How does a protein grip a patch where oily side chains lie right beside acidic ones? Covering leucines frees them from water, but burying a glutamate without a polar partner is costly. That is the problem facing a nanobody at this site on a PEGA domain-containing protein from Alteromonadales. Every structure and outcome here is a computational prediction, and none comes from an assay.

The target: MASKCKYAAVITVSLLLLSACFGPTGKVRIKTDIEKAQLLIDGEKASSIGKDFIELEVTAELHLFEVKALSEDEEWRYYGSEELLIPENATLEKHIYTQSKATEKRQRRLALEAKRREADNLADKVKREFLRRQAQEGGK

The starting nanobody: QVQLQESGGGLVQAGGSLRLSCAASGSILSVDYMGWYRQAPGKQREFVAISNSGNYYVAGSVKGRFTISRDNAKNTVYLQMNSLEPEDTAVYYCNVFRGRKWYWGQGTQVTVSA

In silico complex, binder last:
Amino acid sequence: MASKCKYAAVITVSLLLLSACFGPTGKVRIKTDIEKAQLLIDGEKASSIGKDFIELEVTAELHLFEVKALSEDEEWRYYGSEELLIPENATLEKHIYTQSKATEKRQRRLALEAKRREADNLADKVKREFLRRQAQEGGK
Amino acid sequence: QVQLQESGGGLVQAGGSLRLSCAASGSILSVDYMGWYRQAPGKQREFVAISNSGNYYVAGSVKGRFTISRDNAKNTVYLQMNSLEPEDTAVYYCNVFRGRKWYWGQGTQVTVSA
């Protein structure tokens, strides 16, 4: 009895899965398309995940796998998800692809850069007009 | 609420091929999972393959030899079994996962002779 539950006593991605050592389980080998992200299973934090496969034992039922990350400079947010049925006595492989979305931080930085370019362009236009007028008046 | 009818089983020589079919009653949704398990006498039920409209998975022991496909218009899932070996002898069960429930067919016998 206790030896069969040693797998269930291993801290897995979900603590509820440890109590399911008496029910059917399957395995998933899972990775993502970014170097470091947070994997969630059924809304709960599970493990760090990256471009290399990790292997998890879960109950043999439908699970929602989510991958979330924020870039180091916090300008990009990454998200991917898959709802995947894990069959009893099976090992499935899954690659979860993420999509990126610009954060509010990035949008603000780009807007400030655009306003700075407009201001610089206007300043250059005013300076050229000033110098043009000086040349005209000086040539007299 | 899902009734499943397998067909295509039988006796075949090693190296041969069979195609199993499983027709489901009612409309099959693209998100439904349909698949196959098998059970040889005295052994635990073994996963063979599972699919929905976007993905499919095949057990390592039959990868490269068995292919799962589905025809949603006909509410049917298929298992193409090639390069059959005597250890593939089993009762093959069609199944569907819908509404957090598994539905099983009655099974079809596949016997592979040496």

Numbering runs sequentially along each chain, without an antibody scheme. Initially, binder Y33 in CDR1 rests against target L62 and L85. In the binder's CDR2, I50 meets target P87 and Y57 covers target L84 and L92, while its CDR3 sets F97 and W102 against target L85. From the framework, F47 touches target P87 and A90, Y37 hydrogen-bonds to the backbone of target E88, and R45 forms a salt bridge with that glutamate. Each step modifies the best design so far, the incumbent.

In the computational model, does Y33R+Y57Q tighten or loosen the complex?

Result: It loosens it greatly. Two rings that lay on target leucines give way to polar chains, plausibly sacrificing hydrophobic cover, though no reliable pose emerges to confirm this.

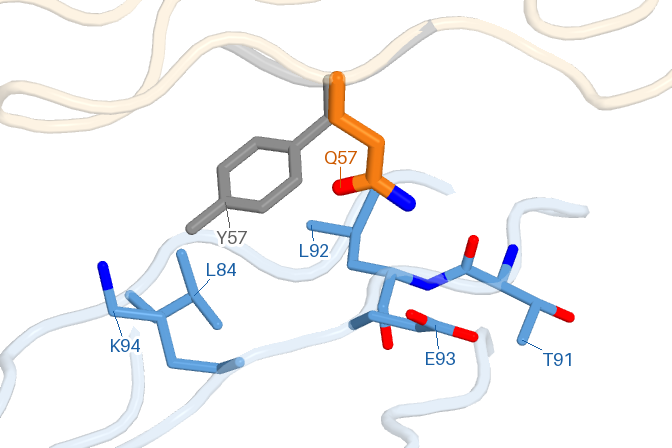
Y57Q is overlaid on the earlier pose near target L84 and L92, with the old side chain gray, the new one orange and target residues blue. Each close-up shows one of several predicted models, with close polar atoms joined by dashes; the text goes by what most predictions agree on, which may be fewer bonds.

Does Y33V+F97L weaken the predicted interaction?

Result: Yes, severely. Both rings touched target L85, and with smaller aliphatic replacements the binder cannot be placed with confidence. Greasiness alone seems insufficient.

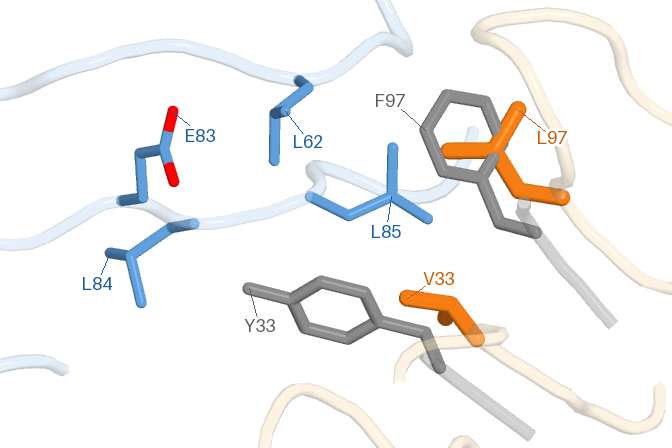
Y33V+F97L is shown near target L62 and L85.

Is Y33R+N55L+Y57S expected to undermine what the incumbent does well?

Result: Yes, badly. The tyrosines covering the target's leucines go again, and leucine at binder position 55, previously without steady contact, offers no apparent rescue. The new geometry is uncertain.

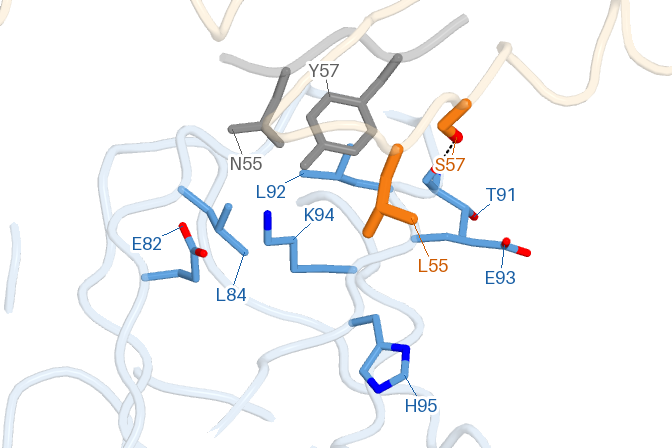
N55L and Y57S appear with target L84 and L92.

Does Y33A+N55T+Y57E tighten or loosen the modelled complex?

Result: Neither; it is about unchanged, and the incumbent stays. Binder A33 grazes target L85, E57 keeps target L92 but not L84, and position 55 remains unengaged. So neither tyrosine is indispensable, and lost rings cannot fully explain the earlier setbacks.

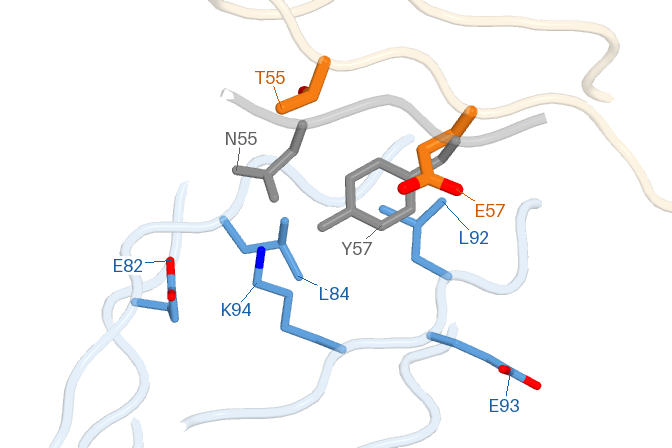
N55T and Y57E are drawn with target L84 and L92.

Is I50V+F97I predicted to weaken the interaction?

Result: Yes, sharply, leaving no dependable pose. Both substitutions stay hydrophobic but shrink side chains that met target P87 and L85, so reach or shape may matter.

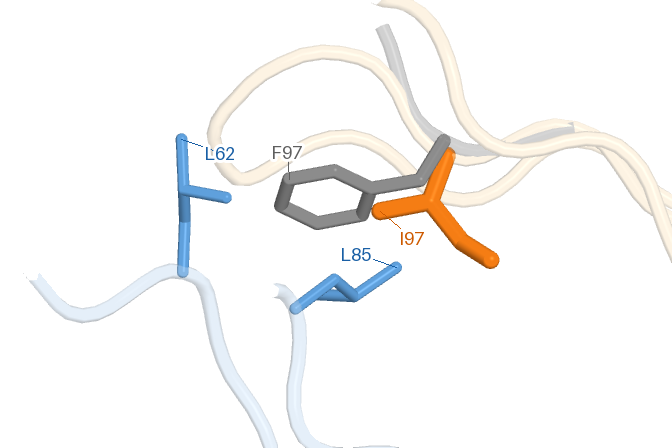
F97I is superimposed on the earlier pose beside target L62 and L85.

Does F97P+W102G undermine the incumbent's computed hold?

Result: Yes, drastically. Two rings on target L85 disappear, and proline and glycine may also reshape CDR3, although the model settles on no arrangement.

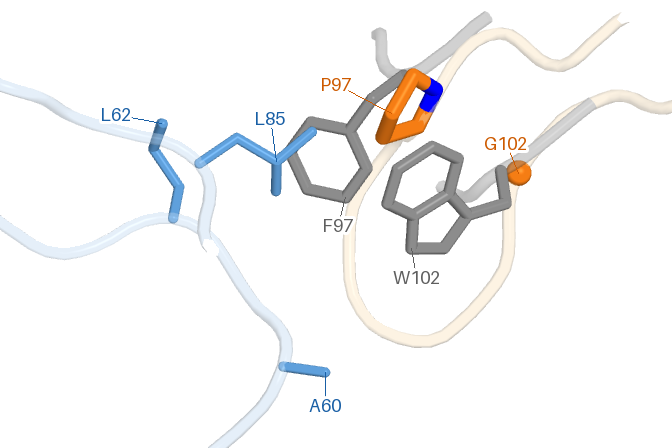
F97P+W102G is laid over the earlier pose near target A60, L62 and L85.

In the model, does I50Y+Y57F+F97R tighten or loosen the complex?

Result: It becomes far looser, with no trustworthy placement. A ring might crowd target P87, and arginine might suit target L85 poorly, but these effects cannot be separated from the hydroxyl lost at binder position 57.

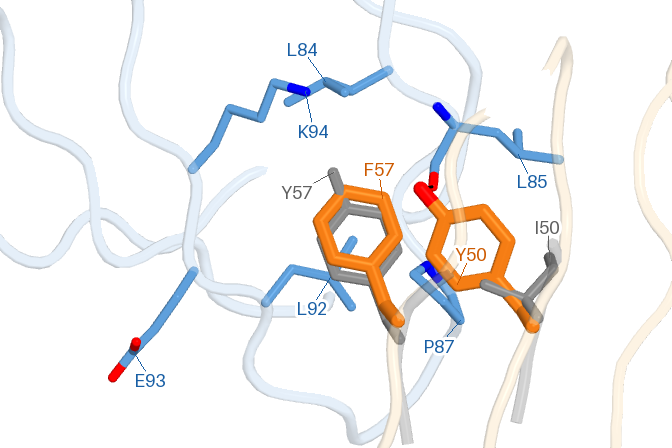
I50Y and Y57F appear with target L84, P87 and L92.

Does Y33F+I50L+Y57N weaken the computed interaction?

Result: Yes, it does. Asparagine offers target L84 and L92 less nonpolar surface, but glutamate was tolerated at that position, and without a credible pose the cause stays open.

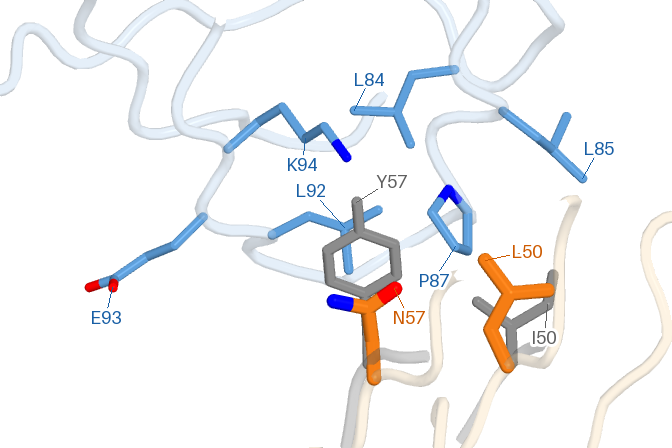
I50L and Y57N are overlaid on the earlier pose by target L84, P87 and L92.

Does G54V+F97W undermine the incumbent's predicted grip?

Result: No, it builds on it, and this design becomes the incumbent. Where binder F97 met only target L85, W97 also reaches target E61 and L62. Binder position 54 makes no steady contact before or after, so the broader ring is the likelier explanation, though it is never tested alone.

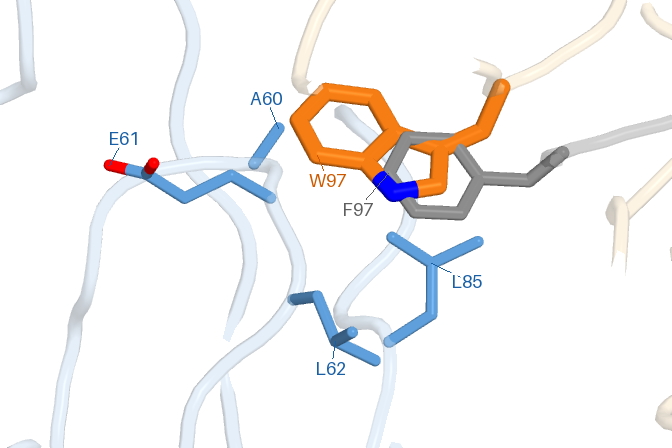
F97W is shown with target E61, L62 and L85.

Does D32I+Y33G tighten or loosen the modelled complex?

Result: It tightens it, and both substitutions carry forward. Binder I32 rests on target L62, where aspartate had no steady partner, while G33 only brushes the target L85 that tyrosine covered. A backbone hydrogen bond between binder R45 and target N89 also goes. The new hydrophobic contact may outweigh these losses.

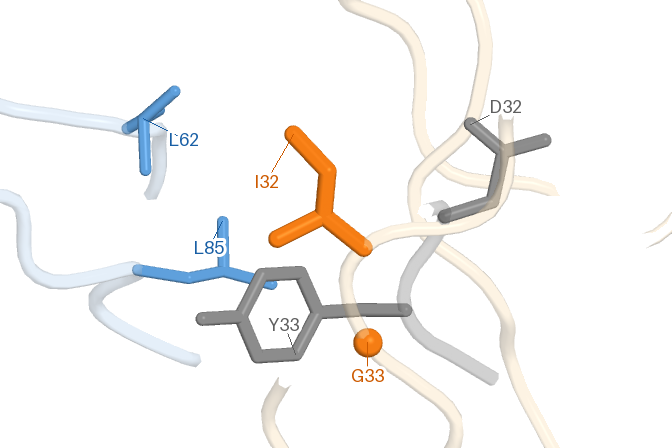
D32I+Y33G appears beside target L62 and L85.

Is Y57D+V58Y expected to weaken the interaction?

Result: Yes, it weakens. Binder D57 keeps target L92 but loses L84, and position 58 remains out of steady contact. Binder W104 gains target E88 as W102 leaves target P87. A short carboxylate probably covers leucines poorly.

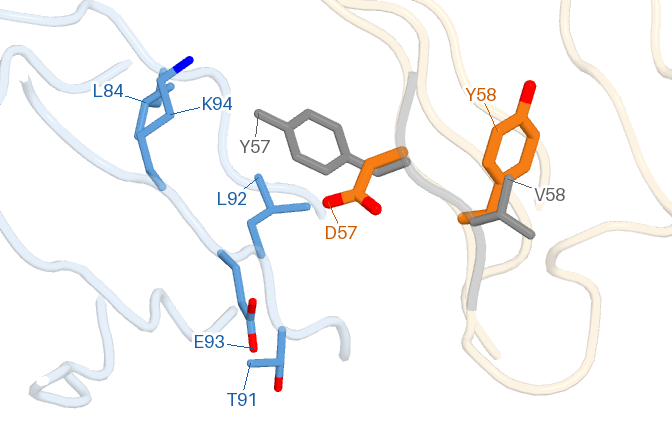
Y57D+V58Y is drawn with target L84 and L92.

In the model, does S30R+Y57D undermine the incumbent?

Result: Yes, it does. Binder position 30 stays unengaged, and D57 again gives up target L84. New contacts from binder N52 to target L85 and binder W104 to target E88 do not compensate. Two setbacks sharing Y57D cast suspicion on the aspartate.

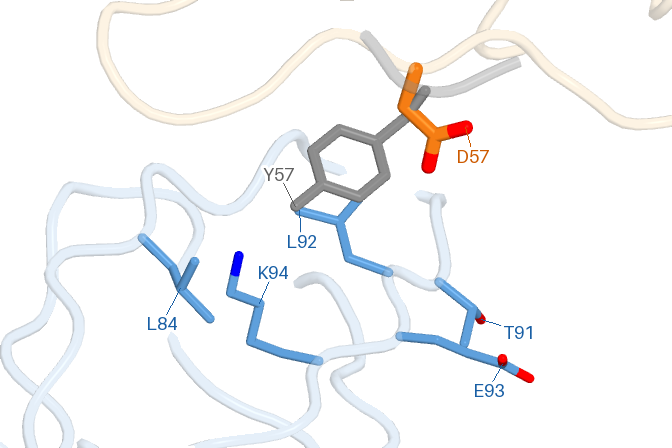
Y57D is shown near target L84, T91 and L92.

Does V31I+N52S+R98A tighten or loosen the predicted complex?

Result: It tightens it, giving a new incumbent. Binder N52 only skimmed target L84 and L85, whereas S52 settles against L85, and binder V54 now lies along target E83, L84 and L85. Binder positions 31 and 98 still lack steady contacts. In exchange, binder I32 and W97 leave target L62, and Y57 leaves target L84. The smaller serine may let CDR2 approach the strand, but the three substitutions are not tested separately.

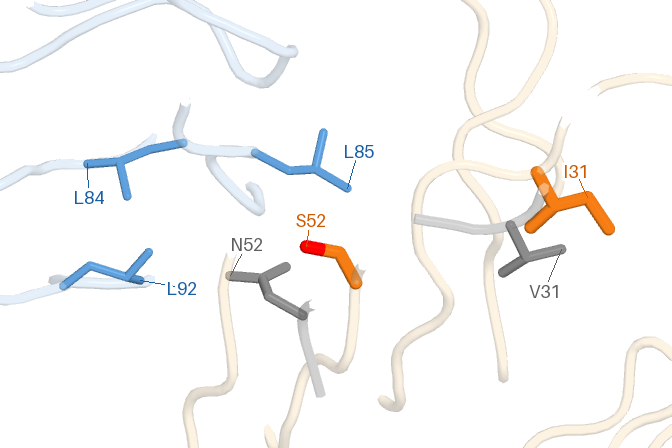
V31I and N52S appear with target L84, L85 and L92.

Does I50P+S52T+V54I weaken the modelled interaction?

Result: Yes, greatly. All three original residues touched target L85; now P50 and T52 have no steady partners, and I54 just grazes target L92. Binder N55 loses its packing on target L84 and L85 and its hydrogen bond to the L85 backbone. Proline may distort the binder strand leading into CDR2, and fresh contacts from binder R45 and Y56 fall short.

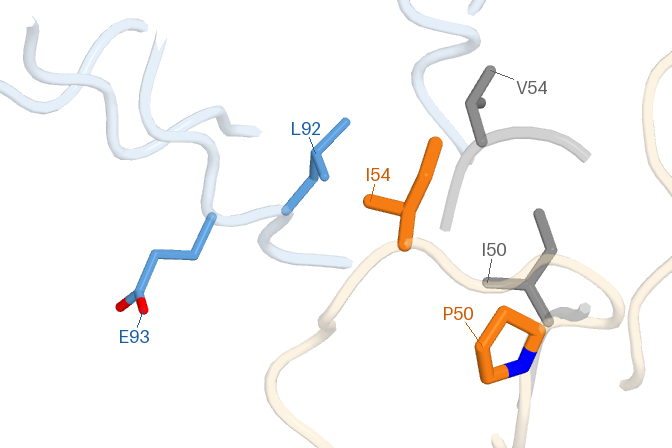
I50P and V54I are shown near target L92 and E93, with the old binder laid onto the new pose.

Is I50A+S52D+V54L predicted to undermine the incumbent's strengths?

Result: Yes, it undermines them. Binder A50 retains target P87 but loses L85, while D52 and L54 disengage. Binder N55 again loses its hold on the strand, although R45 regains its bond to target N89. This stretch of CDR2 seems to need a close steric fit.

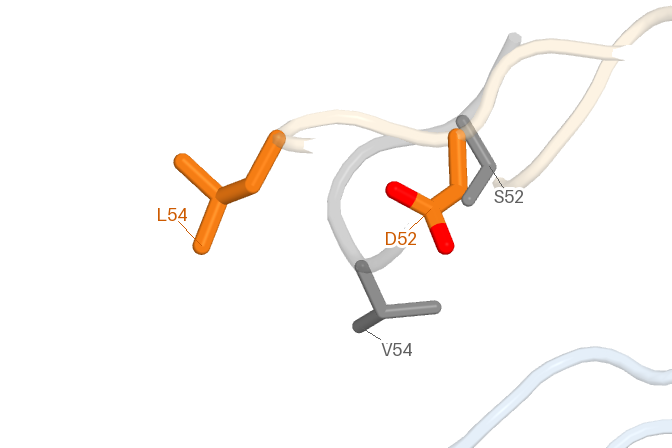
S52D and V54L are shown with the old binder laid onto the new pose and no target residue near enough to draw.

In the model, does G33Y+Y57Q tighten or loosen the complex?

Result: It loosens it greatly, and the placement becomes unreliable. Binder Y57 had touched target L92 and hydrogen-bonded to the backbone of target T91. Glutamine may not replace that, or a ring restored beside target L85 may no longer fit.

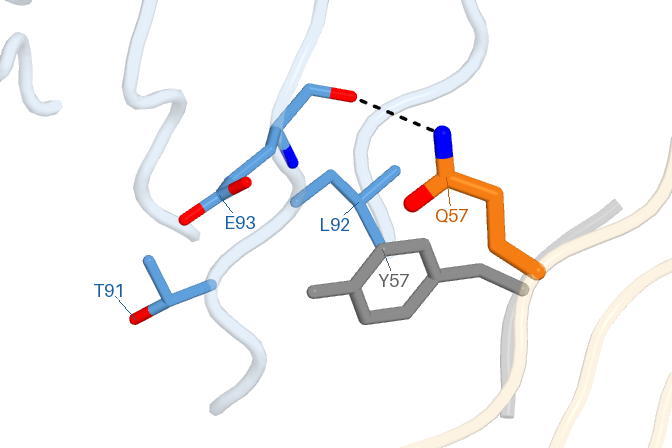
Y57Q appears with target T91, L92 and E93.

The best design overall therefore carries V31I+D32I+Y33G+N52S+G54V+F97W+R98A. It is predicted to bind far better than the start, with moderate confidence in its interface.

Its sequence: QVQLQESGGGLVQAGGSLRLSCAASGSILSIIGMGWYRQAPGKQREFVAISSSVNYYVAGSVKGRFTISRDNAKNTVYLQMNSLEPEDTAVYYCNVWAGRKWYWGQGTQVTVSA

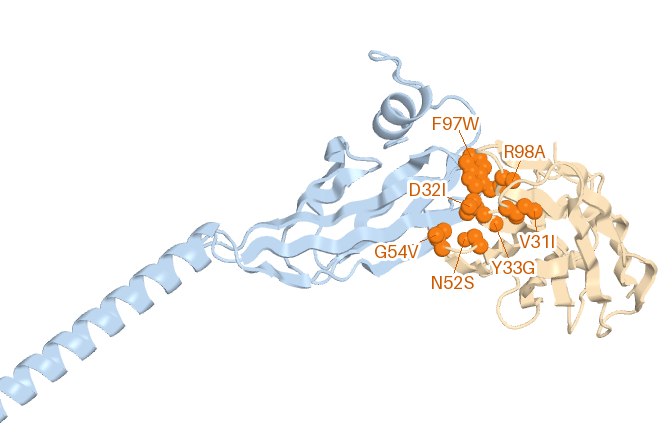
The whole final complex shows the target in pale blue, the binder in pale orange, and side chains differing from the start as orange spheres.

So what does this target want? The predictions favor close, mostly nonpolar cover around target L85, supplied by binder I50, a small S52, a compact V54 and the broad rings of W97 and W102. Further aromatics extend that cover, with binder F47 on target P87 and A90, Y57 on target L92, and W104 on target E88. Polar groups find the target's backbone: binder Y37, N55, Y57 and W102 bond to target E88, L85, T91 and A60, respectively. Glycine at binder position 33 is favored in company with I32.

The predictions disfavor aspartate at binder position 57, combinations that remove the ring at 97, and joint reshaping of 50, 52 and 54. Because every step changes several residues, these preferences are firmer for the combinations than for any single substitution.